Our target was a protein containing a DUF6673 domain. Its site was a largely helical surface, where a hydrophobic patch lay among polar and charged side chains.

The target sequence: MSKVTINGVELELNLLDADVVEKFEELNQEIIKKIQDPKAYEGLSNADGMRYQCTCVNEYFDGLFGLGTASKVFPPNNDLGVRMEGFAQVSVLSGEAKSFMDNLTDKYGVGRVQNRQQRRFDEKKAGKNKRKNRNNFTAVNNG

We began with a 75-residue, three-helix minibinder: MKTLIEELADEYVKRLPPSPPTQSPLILKFQAFLIFLQKLPNPTKEDYEKFSKVMDENMDEYLELVKERYEEKNQ

The binder's second helix laid Phe30, Phe33 and Leu34 across target Ile32, Ile35, Met84 and Phe87, with loops reaching out on either side. Every structure and binding outcome here was computed rather than measured. A script chose the edits, and each mutant was built on and compared with the best design so far, the baseline.

## Mutant 1: Leu26Phe/Phe51Glu

Binder Leu26 rested on target Leu80, while binder Phe51 only grazed target Met84. With these edits, the binder was predicted to bind less readily. Phe26 made only glancing contacts, Glu51 made no steady ones, and the binder shifted. Either the bulkier ring or the new charge could have unsettled the packing.

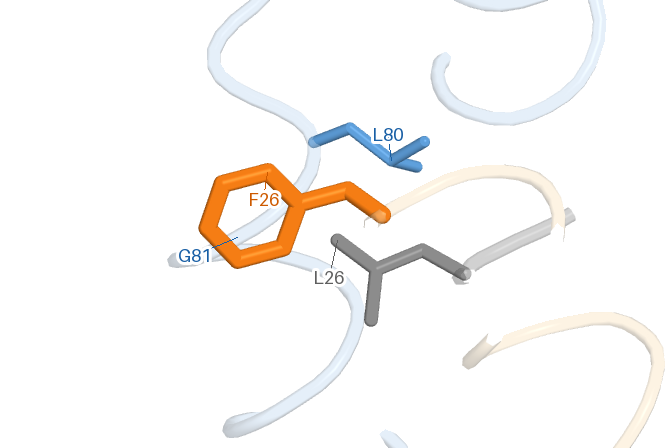
Leu26Phe near target Leu80 and Gly81, with the old side chain gray, the new one orange and target residues blue. Only one of the repeated predictions is pictured each time, with dashes for its possible hydrogen bonds; the discussion ignores those that don't recur across predictions.

## Mutant 2: Arg15Ile

Binder Arg15, in the first helix, brushed target Gln36. This mutant's predicted affinity rose above the baseline, and we kept it. Ile15 packed against that glutamine, whose hydrogen bond switched from binder Gln38 to the backbone of binder Gln31. A compact hydrophobic side chain probably offered a steadier surface than flexible arginine.

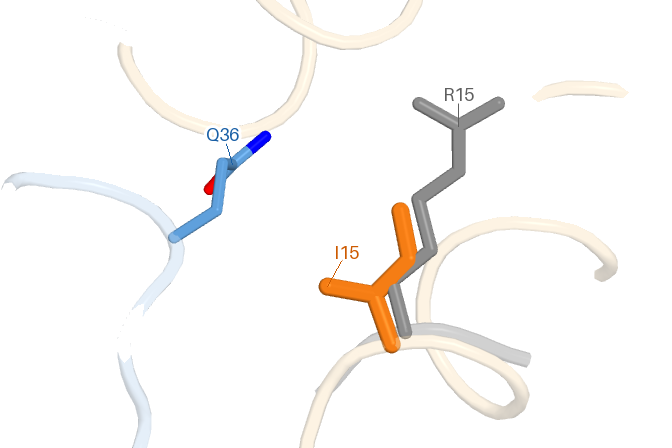
Arg15Ile beside target Gln36.

## Mutant 3: Ile27Met/Phe30Trp/Leu34Lys

These edits lay along the second helix. Binder Ile27 touched target Gly49, Met50 and Gln53, while binder Phe30 and Leu34 covered the hydrophobic patch. The computed binding outlook was strongly negative. Trp30 and Lys34 both hydrogen-bonded to target Gln53, but position 30 lost target Val57 and position 34 lost target Ile32 and Phe87. New polar bonds apparently could not replace close hydrophobic packing.

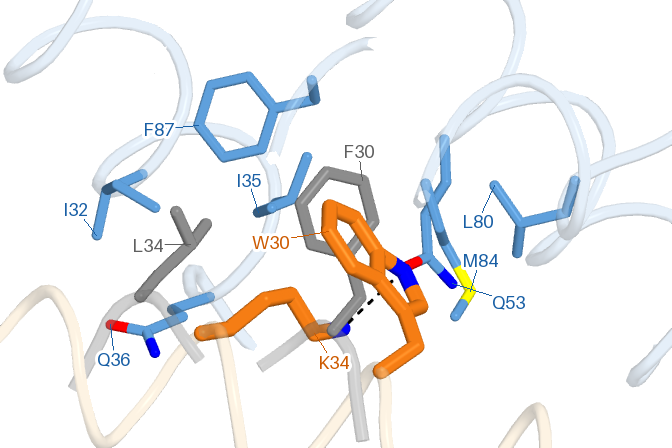
Phe30Trp and Leu34Lys among target Ile32, Ile35, Gln53 and Phe87.

## Mutant 4: Leu34Phe

Binder Leu34 sat against target Ile32, Ile35, Gln36 and Phe87. Predicted binding strength was far lower than for the baseline. The ring reached target Ile31 but left Gln36, which also lost its bond to binder Gln31. Since phenylalanine is hydrophobic too, the likely problem was size and shape.

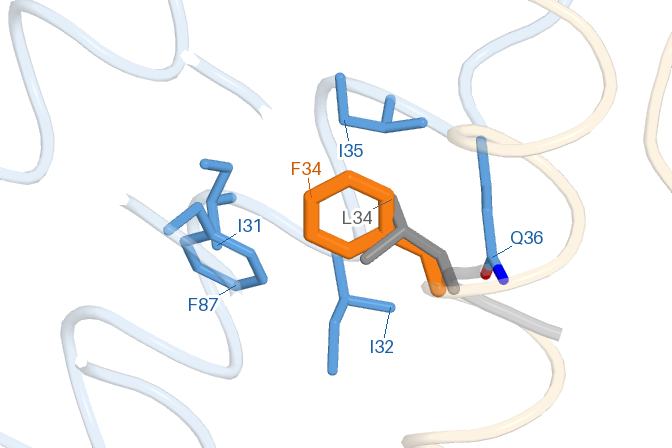
Leu34Phe among target Ile31, Ile32, Ile35, Gln36 and Phe87.

## Mutant 5: Gln31Asn/Leu37Val/Pro43Thr

The backbones of binder Gln31 and Pro43 hydrogen-bonded to target Gln36 and Gly95, respectively, and binder Leu37 touched target Phe87 and Ser91. This mutant ended up binding worse in the prediction. Both hydrogen bonds disappeared, and Val37 had no steady partner. The shorter side chains at 31 and 37 may have lacked reach.

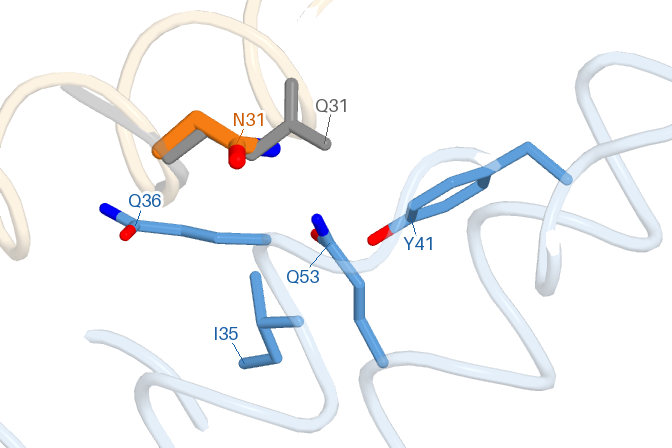
Gln31Asn near target Ile35, Gln36, Tyr41 and Gln53, with the old binder laid onto the new pose.

## Mutant 6: Lys45Gln

Binder Lys45, in the third helix, skimmed target Val92 and Glu96. With glutamine installed, we had a predicted equivalent binder, and the baseline stayed. Gln45 still grazed the valine, suggesting that the charge had contributed little.

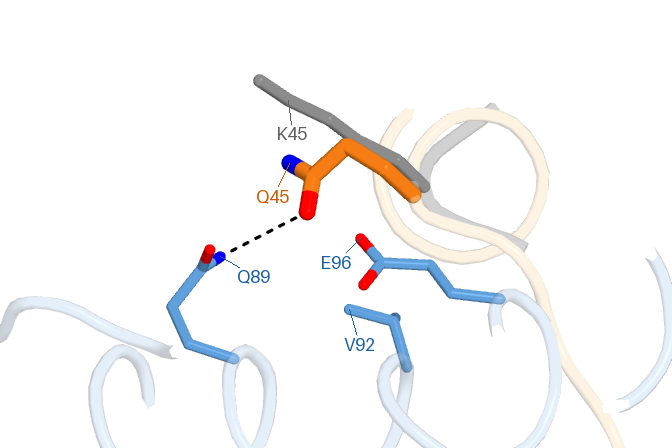
Lys45Gln near target Gln89, Val92 and Glu96.

## Mutant 7: Leu34Asp/Pro43Asn/Lys45Leu

Binder Leu34 lay in the hydrophobic patch, Pro43 bonded to target Gly95, and Lys45 barely met the target. The mutant was predicted to bind less readily. Asn43 hydrogen-bonded to target Ser91 and Leu45 packed against target Gln89 and Val92, but Asp34 lost target Phe87. Placing a carboxylate among isoleucines probably outweighed the gains.

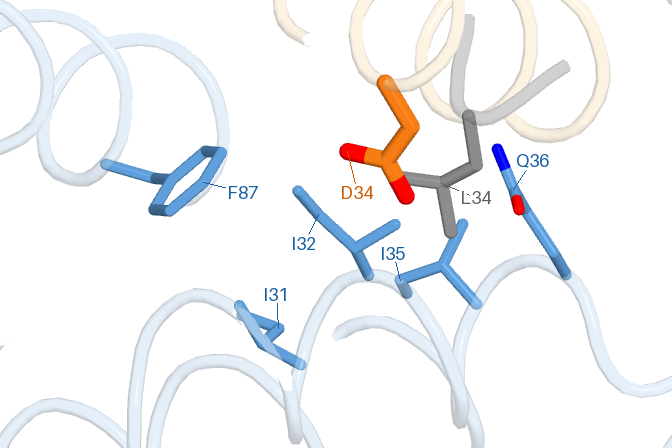
Leu34Asp among target Ile32, Ile35, Gln36 and Phe87.

## Mutant 8: Ser19His/Pro43Ala/Thr44Arg

All three were loop positions. Binder Ser19 had no steady partner, while Pro43 and Thr44 both met target Gly95. Predicted affinity climbed above the baseline, and we carried all three edits forward. Arg44 formed a salt bridge with target Glu96 and a hydrogen bond with target Ser99, whereas Ala43 touched only lightly and His19 remained free. Arginine's reach and charge offered a plausible explanation, though that edit was never tested alone.

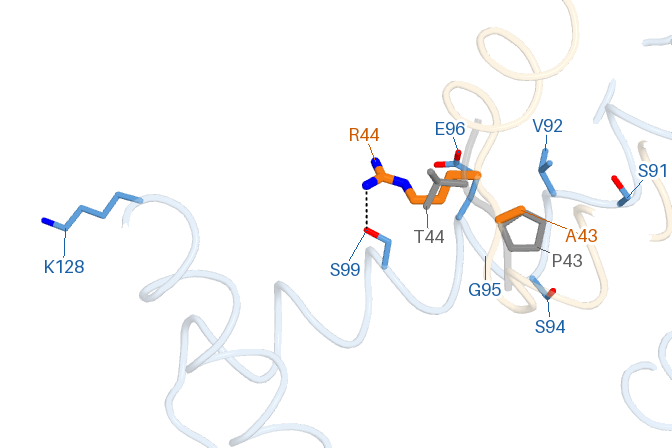
Thr44Arg and Pro43Ala near target Gly95, Glu96 and Ser99.

## Mutant 9: Ser24Asn/Leu26Pro

Near the start of the second helix, binder Ser24 touched target Met50 and binder Leu26 touched target Leu80. The computed outlook was positive, and this became the baseline. Asn24 packed on target Asn46 and Met50, Pro26 joined it on the methionine, and the shifted pose brought binder His19 onto target Pro38 and Lys39. Proline often suits a helix's first turn, so the pair may have steadied this corner.

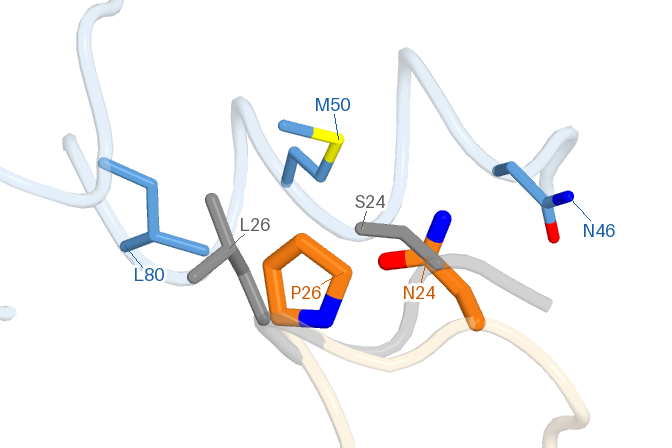
Leu26Pro and Ser24Asn near target Asn46, Met50 and Leu80, with the old binder laid onto the new pose.

## Mutant 10: Asn58Arg

Binder Asn58, in the third helix, lay against Asn135 in a target loop. Modelled binding strength fell far below the baseline. Arg58 found no steady partner, and the binder moved, separating its Ile15 and Leu34 from target Gln36. The long, charged side chain may have fitted poorly, though the contacts did not fully explain so large a drop.

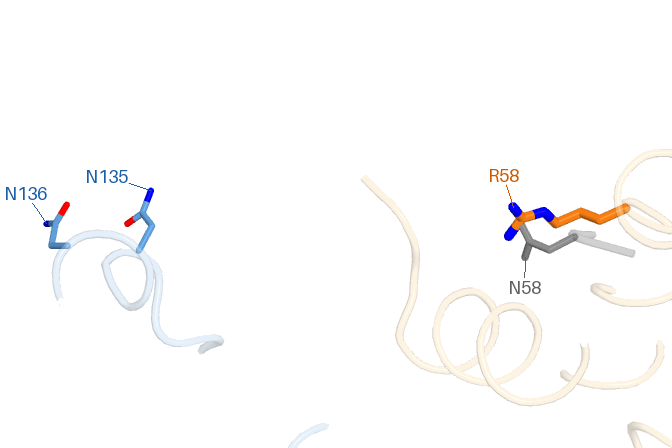
Asn58Arg near target Asn135 and Asn136.

## Mutant 11: Gln31Asn/Asn42Gly/Arg44Thr

Binder Gln31 hydrogen-bonded to target Ile35 and Gln36, binder Asn42 touched target Lys98, and binder Arg44 paired with target Glu96. The binder came out worse in the prediction. Asn31 and Gly42 made only faint contact, and Thr44 kept just target Gly95. Each edit shortened a side chain and gave up an interaction, so all may have contributed.

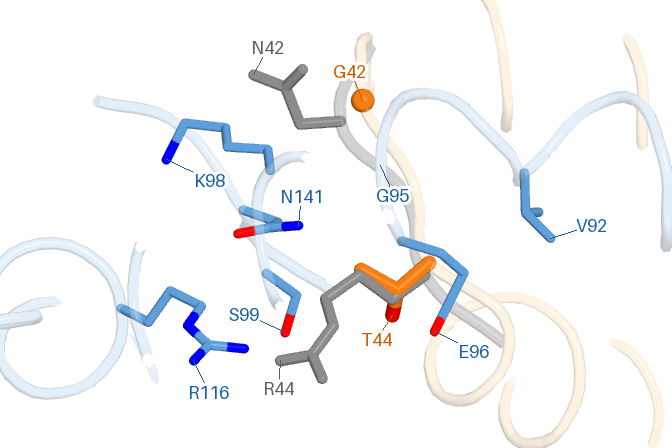
Arg44Thr and Asn42Gly near target Gly95, Glu96, Lys98 and Ser99.

## Mutant 12: Leu4Asp/Arg44Pro/Lys50Arg

Binder Leu4 grazed target Asn136, while binder Arg44 and Lys50 formed salt bridges with target Glu96 and Glu123, respectively. With these edits installed, we had a far inferior binder by prediction. Asp4 gained a hydrogen bond to the backbone of target Phe137, but Pro44 lost steady contact and Arg50 failed to keep its salt bridge. Losing both charge pairs was probably costly, and proline may also have distorted the loop.

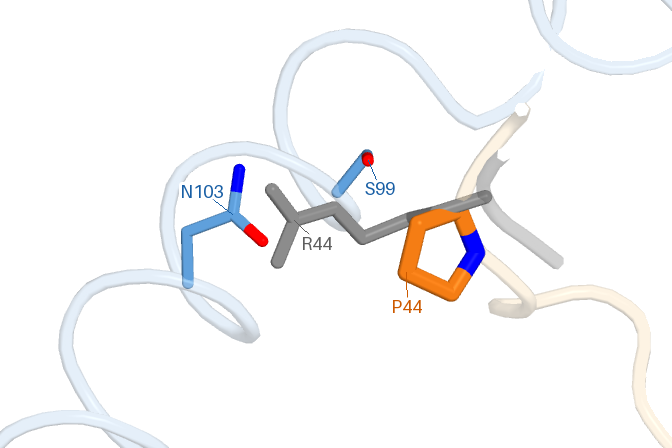
Arg44Pro near target Ser99 and Asn103, with the old binder laid onto the new pose.

## Mutant 13: Thr3Ser

Binder Thr3 touched and hydrogen-bonded to target Asn136. The mutant was predicted to bind about as before, and we left it aside. Ser3 had no steady contact, so this peripheral bond seemed dispensable.

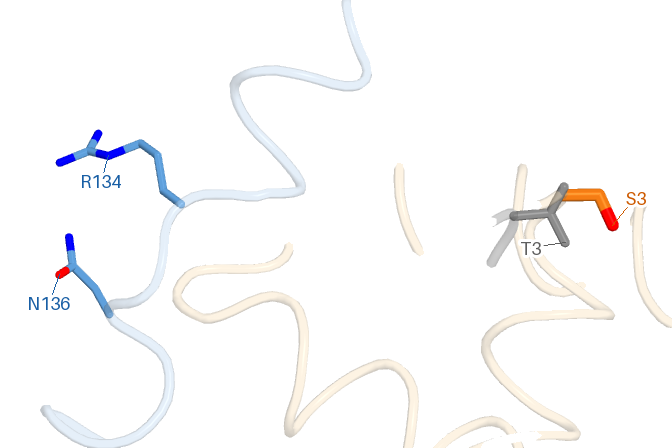
Thr3Ser near target Arg134 and Asn136.

## Mutant 14: Val54Ile

Binder Val54 leaned on target Phe137. Predicted affinity stayed roughly level, and the baseline stood. Ile54 lost that contact as the pose shifted, again suggesting that a contact with this target loop could be spared.

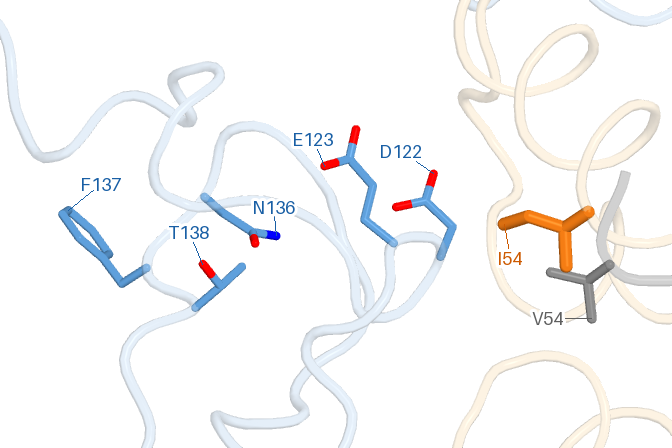
Val54Ile near target Glu123, Asn136 and Phe137.

## Mutant 15: Lys45Arg

Binder Lys45 by now hydrogen-bonded to target Glu96 through its backbone. The computed outlook was neutral, so lysine stayed. Arg45 kept the same bond, which presumably depended little on the side chain.

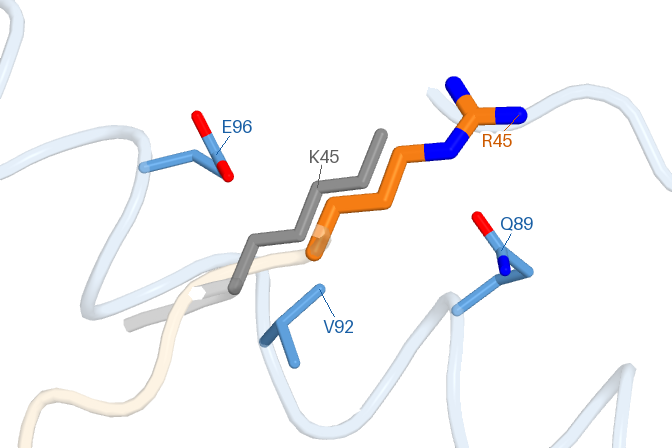
Lys45Arg near target Gln89, Val92 and Glu96.

## Mutant 16: Phe30Tyr

Binder Phe30 nestled among target Ile35, Gln53, Val57, Leu80, Met84 and Phe87. Predicted binding strength was far lower than for the baseline. Tyr30 kept the hydrophobic neighbors but lost target Gln53, and the shifted binder lost its Arg44 salt bridge. The pocket probably had neither room nor a partner for the added hydroxyl.

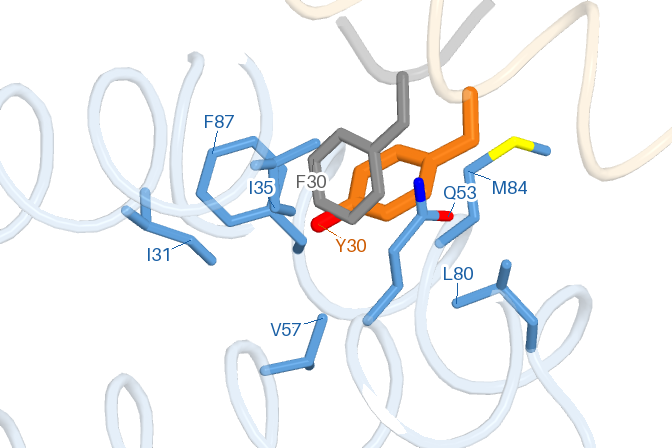
Phe30Tyr among target Ile35, Gln53, Val57, Leu80, Met84 and Phe87.

## Mutant 17: Ala43Val/Glu46Asp

Binder Ala43 brushed target Val92 and Gly95, and binder Glu46 brushed target Arg119. The binder ended up far worse in the prediction. Val43 still touched lightly and Asp46 had no steady partner, but neighboring Arg44 lost its packing on target Gly95, Glu96 and Ser99. Either edit may have displaced the loop carrying that arginine.

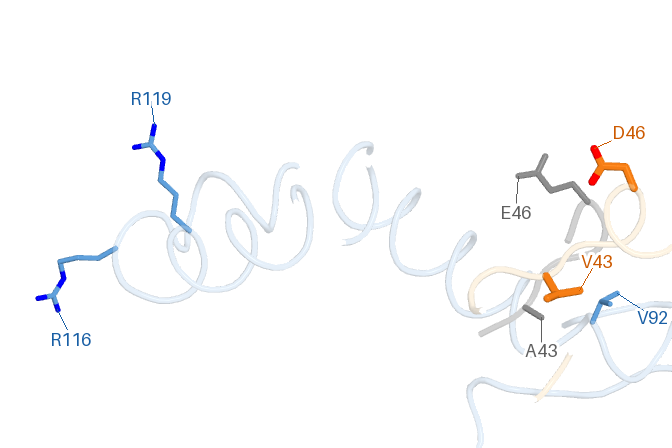
Ala43Val and Glu46Asp near target Val92, Arg116 and Arg119.

## The final design

The best design was mutant 9, carrying Arg15Ile/Ser19His/Ser24Asn/Leu26Pro/Pro43Ala/Thr44Arg. It was predicted to bind far better than the start, with a confidently modelled interface.

Its sequence: MKTLIEELADEYVKILPPHPPTQNPPILKFQAFLIFLQKLPNARKEDYEKFSKVMDENMDEYLELVKERYEEKNQ

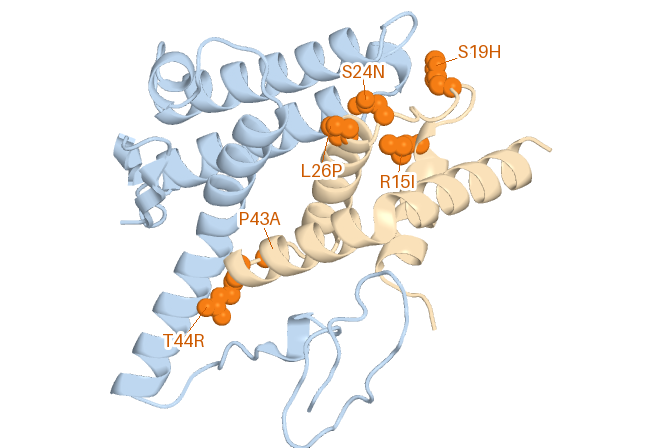
The final complex, with the target pale blue, the binder pale orange and side chains that differ from the start as orange spheres.

So what did this target want? Above all, the predictions favored a closely fitted hydrophobic center: binder Phe30 in the pocket around target Val57, Met84 and Phe87, and binder Leu34 against target Ile32 and Ile35, flanked by binder Ile27, Phe33 and Leu37. Even tyrosine at 30 or phenylalanine at 34 was heavily penalized, and mutants with a charge at 34 also fared poorly.

Around that center, the predictions favored isoleucine at binder position 15 against target Gln36, and the Asn24/Pro26 pair on target Met50. With less certainty, because these edits came in groups, they favored glutamine's reach at 31, a small residue at 43, arginine at 44 for target Glu96, and lysine at 50 for target Glu123. Binder positions 3, 45 and 54 tolerated conservative edits. The things to avoid were extra bulk or charge in the center, arginine at 58, and edits that pulled binder Arg44 away from its partners.